# Designing a minibinder for UPF0102 protein M998_1397

Target, UPF0102 protein M998_1397 from Morganellaceae: MQAIKKSLKWLTGRYYENQVLAFLKQQGLTFVERNARNRRGEIDLIMRDKTGWIFVEVRFRKNCDYGDALLSVNWHKRKKLLAAAKYWLAQRHESFETSACRFDICAITGNQFEWIQNAFNDSDYT

Starting binder: MEEKGFLIIMERGDGKWRVTVYERRYNEEQNYYLYVGKYSAASESPREVLEEIAREMEEDYEASQ

Predicted complex (target, then binder):
């Protein structure tokens, strides 16, 4: 039962990530990488536009008030995302100092998309 | 012209108070809510963090006059 439940949870997460990816492409962002894992953490989606790298956290909420996506990505998660992104950039000989980047949260609440651009930055946590 | 709303999130973690202010808009053409982070600050003192946010917002308002 737990193995089946774990597999279904993974497939559910993948499905909503696909919906977010399609939405962001429709907004003009270019796909770079998904599920980027490193020793500092995991980044759900990495997108790019003319302004730079966009690191995206994907959330799914079945029945929540608008704005709850921000609260669901707590400060611990944000610190891990910043660390993971810093490591990802360093592997490309880049840094928060040398490369334009931002962190977004994109959530699906019921049938509604919420796109939180520039949701947090490194100066708040480093 | 869009009307502007603001969402303020204040939270505590790692011994600090953190405040982030988001500008909120609804995109009618594509049917989604857009939040854009505009101001943020962190401090061990909740008074100091709120005062810094207020200062940042006042500076932007004055610069837009």
């Amino acid at each position: 039962m737990q193995a089946i439940k774990k597999s279904l949870k993974w497939l559910t997460g993948r499905y909503y990530e696909n919906q977010v990816l399609a939405f962001l492409k429709q907004q003009g962002l270019t796909f770079v990488e998904r599920n980027a894992r490193n020793r500092r953490g995991e980044i759900d989606l990495i997108m790019r536009d003319k302004t730079g790298w966009i690191f995206v956290e994907v959330r799914f909420r079945k029945n929540c008030d608008y704005g709850d996506a921000l609260l669901s990505v707590n400060w611990h998660k944000r610190k891990k995302l910043l660390a993971a992104a810093k490591y990802w950039l360093a592997q490309r000989h880049e840094s928060f100092e040398t490369s334009a980047c931002r962190f977004d949260i994109c959530a699906i609440t019921g049938n509604q998309f919420e796109w939180i651009q520039n949701a947090f930055n490194d100066s708040d946590y480093t | 012209m869009e009307e502007k709303g603001f969402l303020i999130i204040m939270e505590r973690g790692d011994g600090k108070w953190r405040v982030t202010v988001y500008e909120r808009r609804y995109n009618e053409e594509q049917n989604y809510y857009l939040y854009v982070g505009k101001y943020s600050a962190a401090s061990e003192s909740p008074r100091e963090v709120l005062e810094e946010i207020a200062r940042e917002m006042e500076e932007d308002y004055e610069a837009s006059q």

All structures and binding effects here are computed predictions, untested by experiment.

## Mutant 1

Which way does predicted affinity move with the binder edits L7H, R12M, R18D and G37T?

Result: Downward. Binder R18 hydrogen-bonds to the backbone of target D124, whereas D18 puts a negative charge near that acidic residue. T37 still hydrogen-bonds to target Q117 and N118, and neither H7 nor M12 holds a lasting contact. Charge repulsion is a plausible cause, but the four edits cannot be separated.

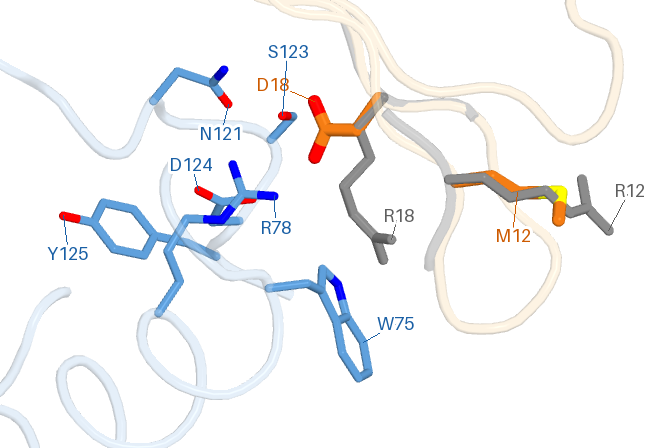
R18D and R12M with target W75, R78 and D124, showing old side chains in gray, new ones in orange and target residues in blue. Only one of the repeated predictions is pictured each time, with dashes for its possible hydrogen bonds; only those that persist from model to model count as bonds in the text.

## Mutant 2

How does L34F affect the modeled bound state?

Result: It is destabilized. Like leucine, F34 rests against target W115 and Q117. However, binder N31 and Y35 lose hydrogen bonds to target Q112 and E114, and binder Y32 leaves target F113. The larger ring may disturb the fit of the binder's third strand, which pairs with a target strand.

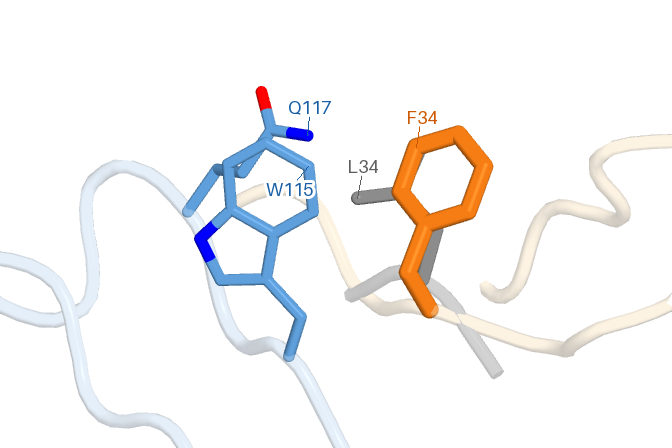
L34F with target W115 and Q117.

## Mutant 3

Where does Y35V rank against the running best in predicted binding?

Result: About level, so it is not kept. Valine preserves the backbone hydrogen bonds to target W115 and Q117 and the packing on I116, but gives up tyrosine's hydrogen bond and packing with E114. Binder R24 gains a salt bridge to target E114 and contact with Y66, which may compensate.

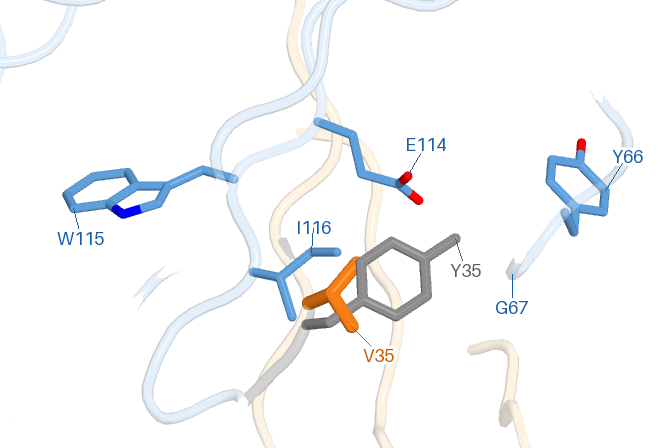
Y35V with target Y66, E114, W115 and I116.

## Mutant 4

Should E11D be considered a predicted gain-of-binding variant?

Result: No, it is about neutral and is not kept. On the binder's first strand, aspartate forms the same salt bridge to target R78 as glutamate. Either length of acidic side chain appears to reach.

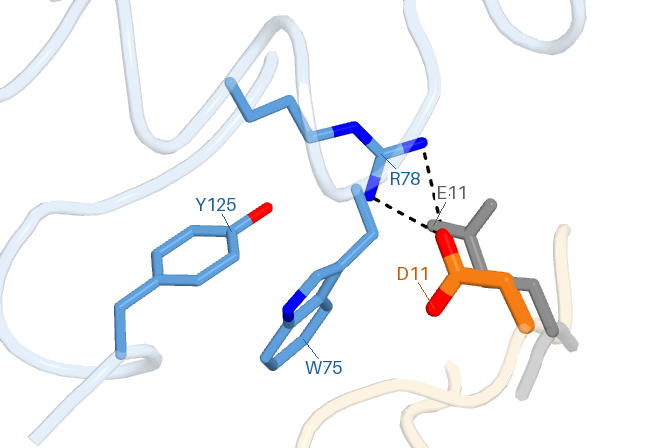
E11D with target W75, R78 and Y125.

## Mutant 5

In which direction does Y35W shift the expected affinity?

Result: Downward. Binder Y35 lies against target E114 and I116 and hydrogen-bonds to E114. Tryptophan yields no reliable bound arrangement, so its contacts are unknown. Its double ring may be too bulky for this spot in the paired strands.

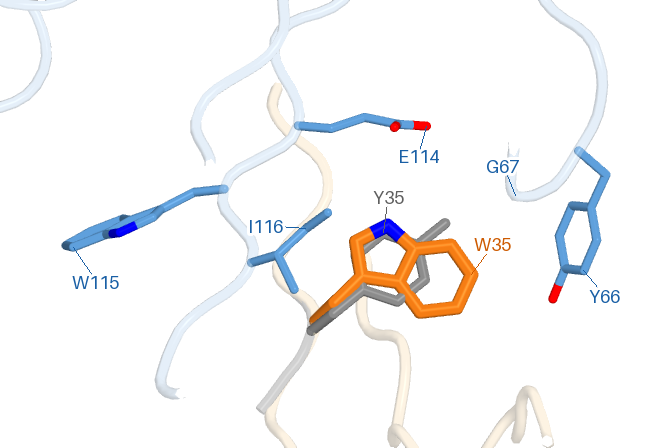
Y35W with target Y66, E114 and I116.

## Mutant 6

What do R12L, D14V, Y32N and Y35W together do to the predicted complex?

Result: They strongly destabilize it, and the binder cannot be placed with confidence. The edits remove binder D14's salt bridge to target K79 and the Y32 ring that covers target F23, F113 and W115. R12 has no stable contact to lose. Y35W alone costs less, suggesting that the other edits add to the damage.

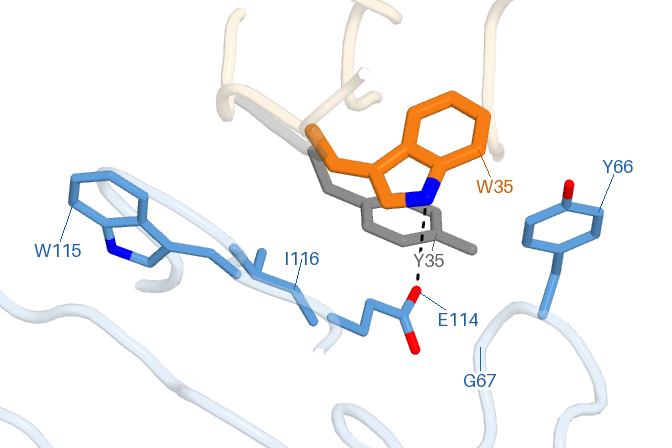
Y35W with target E114, W115 and I116.

## Mutant 7

How should A41H be ranked against the running best in modeled binding?

Result: Roughly level, and alanine stays. Neither side chain at this third-strand position engages the target consistently, which probably explains the indifference.

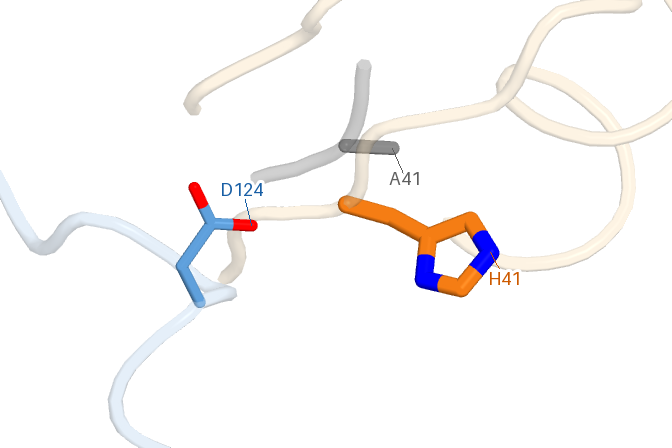
A41H with target D124.

## Mutant 8

Is the combination of D14N, R18K, Y32H and Y35F expected to gain binding?

Result: No, a large loss is predicted, with no dependable binding geometry. N14 lacks the charge that pairs with target K79, H32 offers a smaller, more polar ring to target F23 and W115, and F35 has no hydroxyl for target E114. K18 keeps its positive charge. No single edit can be blamed.

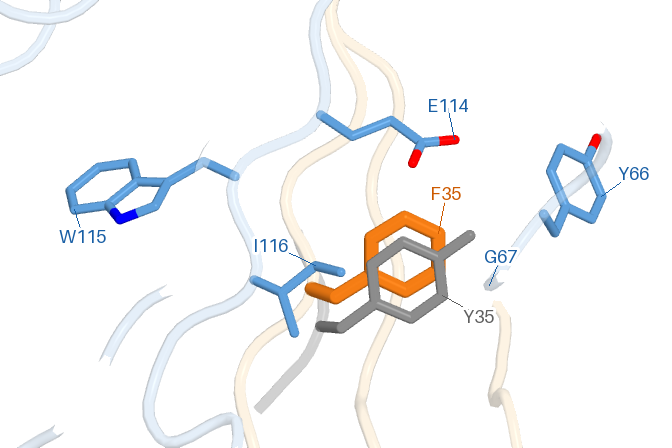
Y35F with target Y66, E114 and I116.

## Mutant 9

Where does L34M take the predicted affinity?

Result: Downward. Binder L34 sits against target W115 and Q117, while the methionine version has no trustworthy placement. Since phenylalanine also fares worse, the site seems to need leucine's compact, branched shape as well as its hydrophobicity.

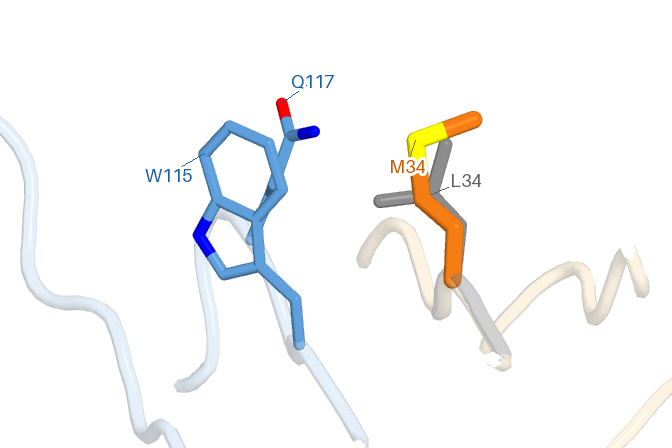
L34M with target W115 and Q117.

## Mutant 10

How would you characterize the impact of Y32K on the computed bound state?

Result: It is greatly destabilized, and no convincing complex emerges. Binder Y32 nestles among target F23, Q27, F113 and W115. A flexible, charged lysine is probably a poor partner for this largely aromatic patch. As a lone edit, Y32K marks position 32 as a likely anchor.

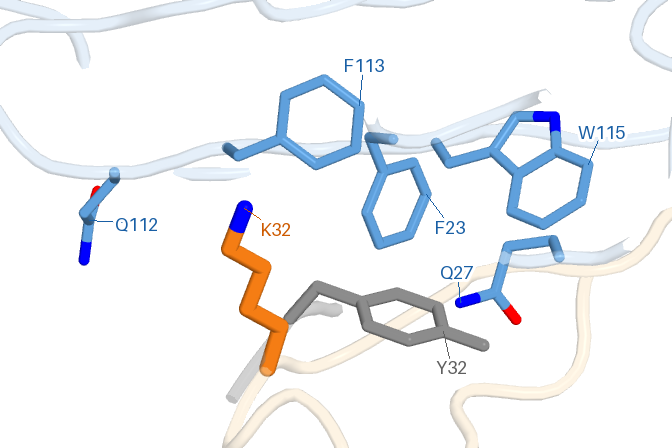
Y32K with target F23, Q27, F113 and W115.

## Mutant 11

Where does Y35T stand relative to the running best in predicted binding?

Result: Above it, and Y35T is carried forward. Threonine keeps tyrosine's hydrogen bond to target E114, its packing on E114 and I116, and the backbone pairing. Binder R24 gains a salt bridge to target E114 and contact with Y66, and binder D14 gains a hydrogen bond to target W75. Threonine suits strands and seems to offer both valine's room for R24 and tyrosine's hydroxyl.

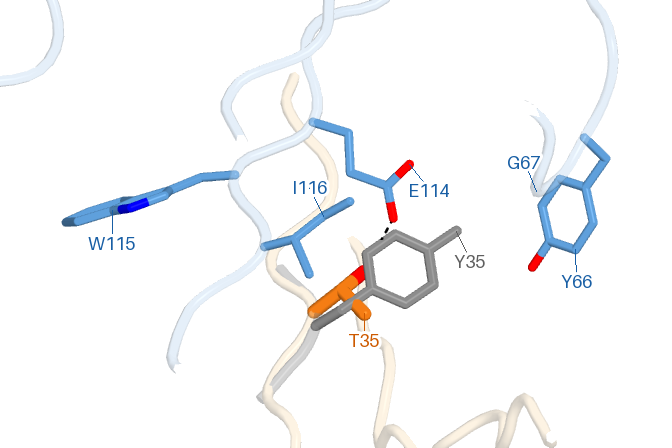
Y35T with target Y66, E114 and I116.

## Mutant 12

Does G13P count as a predicted gain-of-binding variant?

Result: Yes, and it joins Y35T in the running best. Glycine in this binder loop only grazes target W75, whereas proline packs against it. Neighboring binder D14 loses its hydrogen bond to W75 and its salt bridge to target K79. Ring packing, and perhaps a stiffer loop, apparently outweigh those losses.

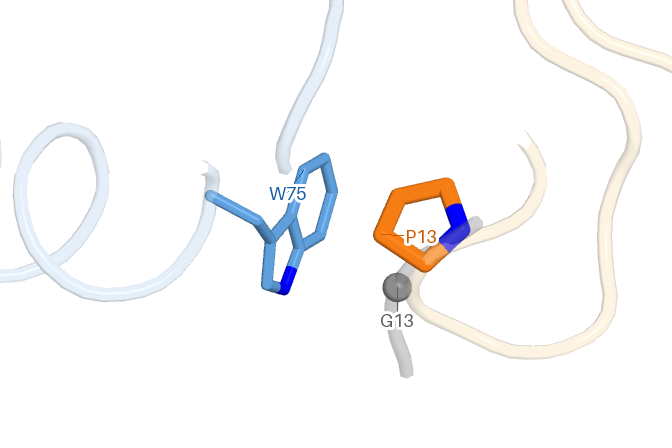
G13P with target W75.

## Mutant 13

Which way does expected affinity go with Y22F, R24T, Y33D and L34Y?

Result: Sharply downward, leaving the binder's placement uncertain. F22 lacks the hydroxyl for tyrosine's hydrogen bond to the target A119 backbone, and T24 cannot form arginine's salt bridges to target D68 and E114. D33 brings an acid toward E114, and Y34 puts a ring where phenylalanine fared poorly. Any of these could contribute.

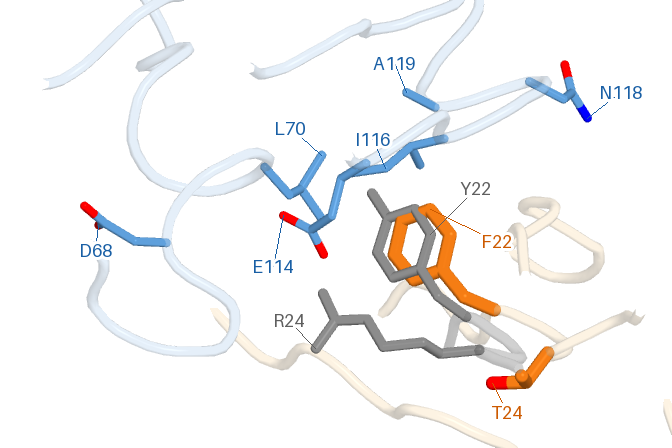
Y22F and R24T with target D68, L70, E114 and A119.

## Mutant 14

What is the impact of R18M, T35K, V36I and S40E on the modeled bound state?

Result: It is severely destabilized, with no reliable structure to inspect. In the running best, binder R18 contacts target W75, V36 contacts Q117 and S40 just brushes N121. Replacing T35, which fits against target E114 and I116, with a long lysine is one suspect, but that edit is not isolated.

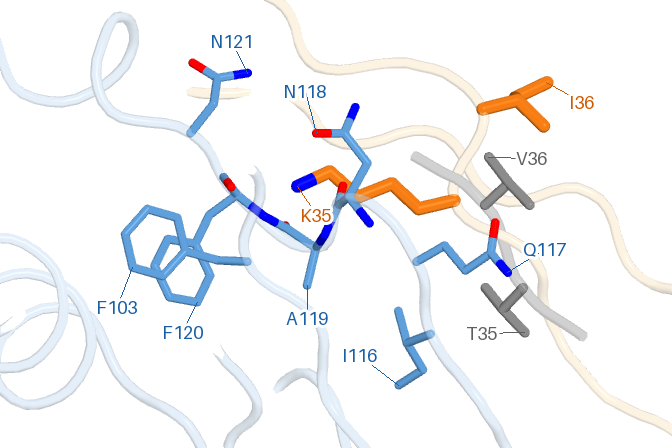
T35K and V36I overlaid on the earlier design's pose, with target I116, Q117 and N118.

## Mutant 15

How does the mutant with D14E, Y32I, T35V and S40A rank in predicted binding?

Result: Below the running best. E14 restores the salt bridge to target K79, but I32 contacts only target F23 and F113, losing W115, and V35 loses its hydrogen bond and packing with target E114. Binder L34 also slips off target Q117, and A40 makes no lasting contact. The losses along the strand probably outweigh the recovered charge pair.

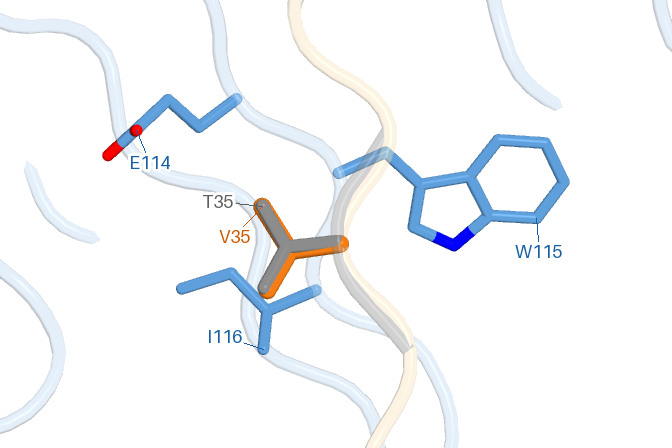
T35V with target E114, W115 and I116.

## Mutant 16

Should K38R be expected to gain binding?

Result: No, predicted binding is about the same, and lysine stays. The edit preserves the charge at a third-strand position where neither side chain holds onto the target.

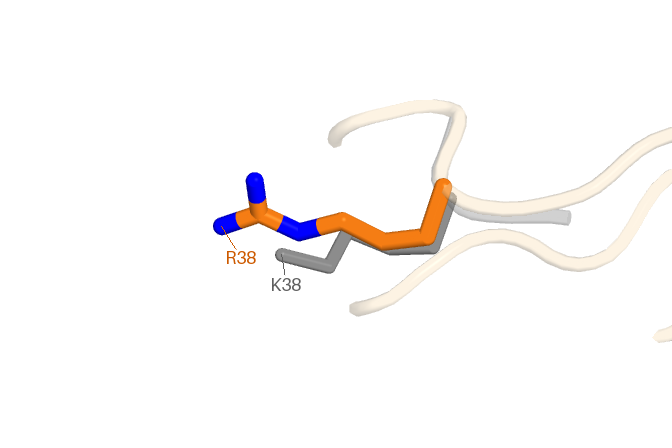
K38R, with no target residue close enough to be drawn.

## Mutant 17

In which direction do R18H, Y32W, Y33I and A42K move the predicted affinity?

Result: Upward, and all four enter the running best. Where alanine had no regular contact, K42 lies against target D124 and hydrogen-bonds to the backbone of S123 and D124. The others keep their predecessors' target partners: H18 meets W75, W32 covers F23, F113 and W115, and I33 contacts Q112 and E114. The new lysine contacts and broader ring at 32 may both help, but the credit cannot be divided.

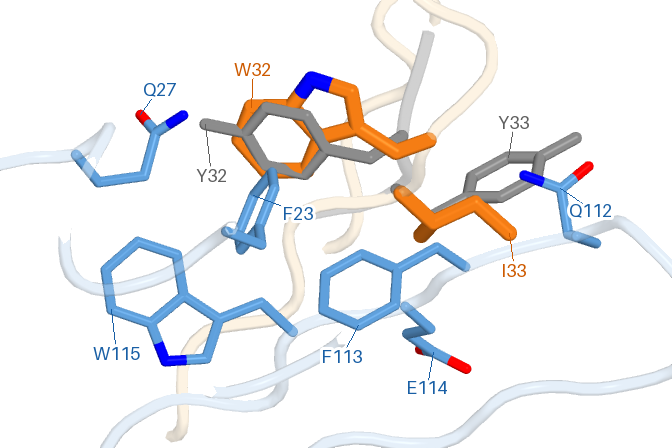
Y33I and Y32W with target F23, Q112, F113, E114 and W115.

## Mutant 18

How do L7F, D14S, Y26F and T35S affect the computed bound state?

Result: They destabilize it. F7 gains packing on target L70, S14 stays against target W75, and F26 skims target Q112 as tyrosine did. S35 keeps the hydrogen bond to target E114 but no longer packs against it, and binder H18 loses W75. Threonine's missing methyl group may matter, though the other edits cloud that reading.

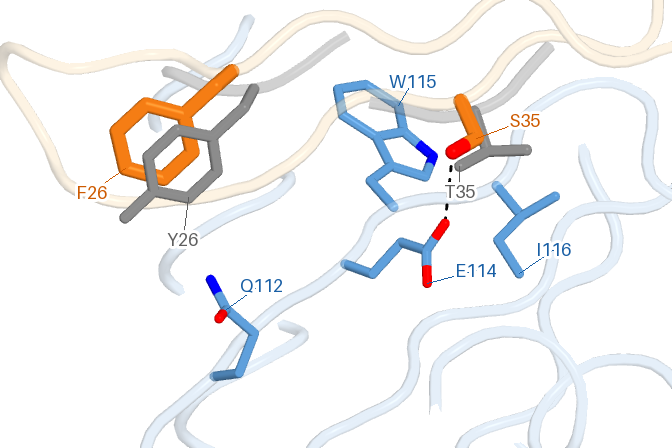
T35S and Y26F with target Q112, E114 and I116.

## Mutant 19

How should T35V be ranked against the running best in predicted binding?

Result: Far below, with no credible bound arrangement. Valine resembles threonine in shape but lacks the hydroxyl that bonds to target E114, suggesting that this bond matters here. Yet valine matched tyrosine in mutant 3 and still allowed a defined complex in mutant 15. Its cost seems to depend on the surrounding sequence, and the contacts do not explain so large a drop.

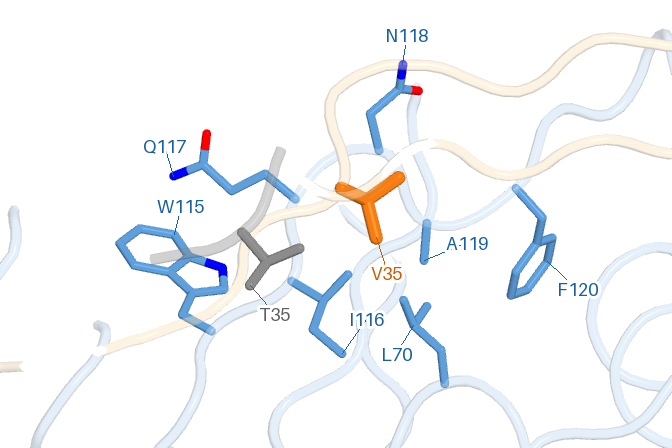
T35V overlaid on the earlier design's pose, with target W115, I116 and Q117.

## The overall best design

Mutant 17 is the overall best, carrying G13P, R18H, Y32W, Y33I, Y35T and A42K. It is predicted to bind far better than the starting design, with a confidently modeled interface.

Final binder: MEEKGFLIIMERPDGKWHVTVYERRYNEEQNWILTVGKYSAKSESPREVLEEIAREMEEDYEASQ

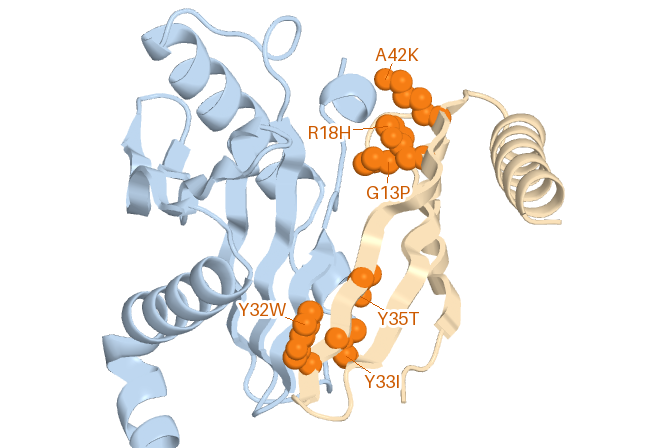
The whole final complex, with the target pale blue, the binder pale orange and side chains that differ from the start as orange spheres.

## What this target wants from a binder

The predictions favor a binder strand that pairs with the target's, with binder positions 33, 35 and 37 making backbone hydrogen bonds to target F113, W115 and Q117. Along that strand they favor a large aromatic at 32 for target F23, F113 and W115, leucine at 34 against W115 and Q117, and threonine at 35, small enough to fit and able to hydrogen-bond to E114.

Around this core, the models favor proline at binder position 13 against target W75 and accept either acid at 11 for R78. Binder Y22 covers target L70, I116 and A119, R24 pairs with D68 and E114, and K42 reaches S123 and D124, although none of these three is tested alone. Binder positions 38 and 41 tolerate the edits tried.

The predictions argue against lysine at 32, phenylalanine or methionine at 34, and tryptophan or valine in place of threonine at 35. More tentatively, they disfavor smaller side chains at 32 and an acid at 18, close to target D124.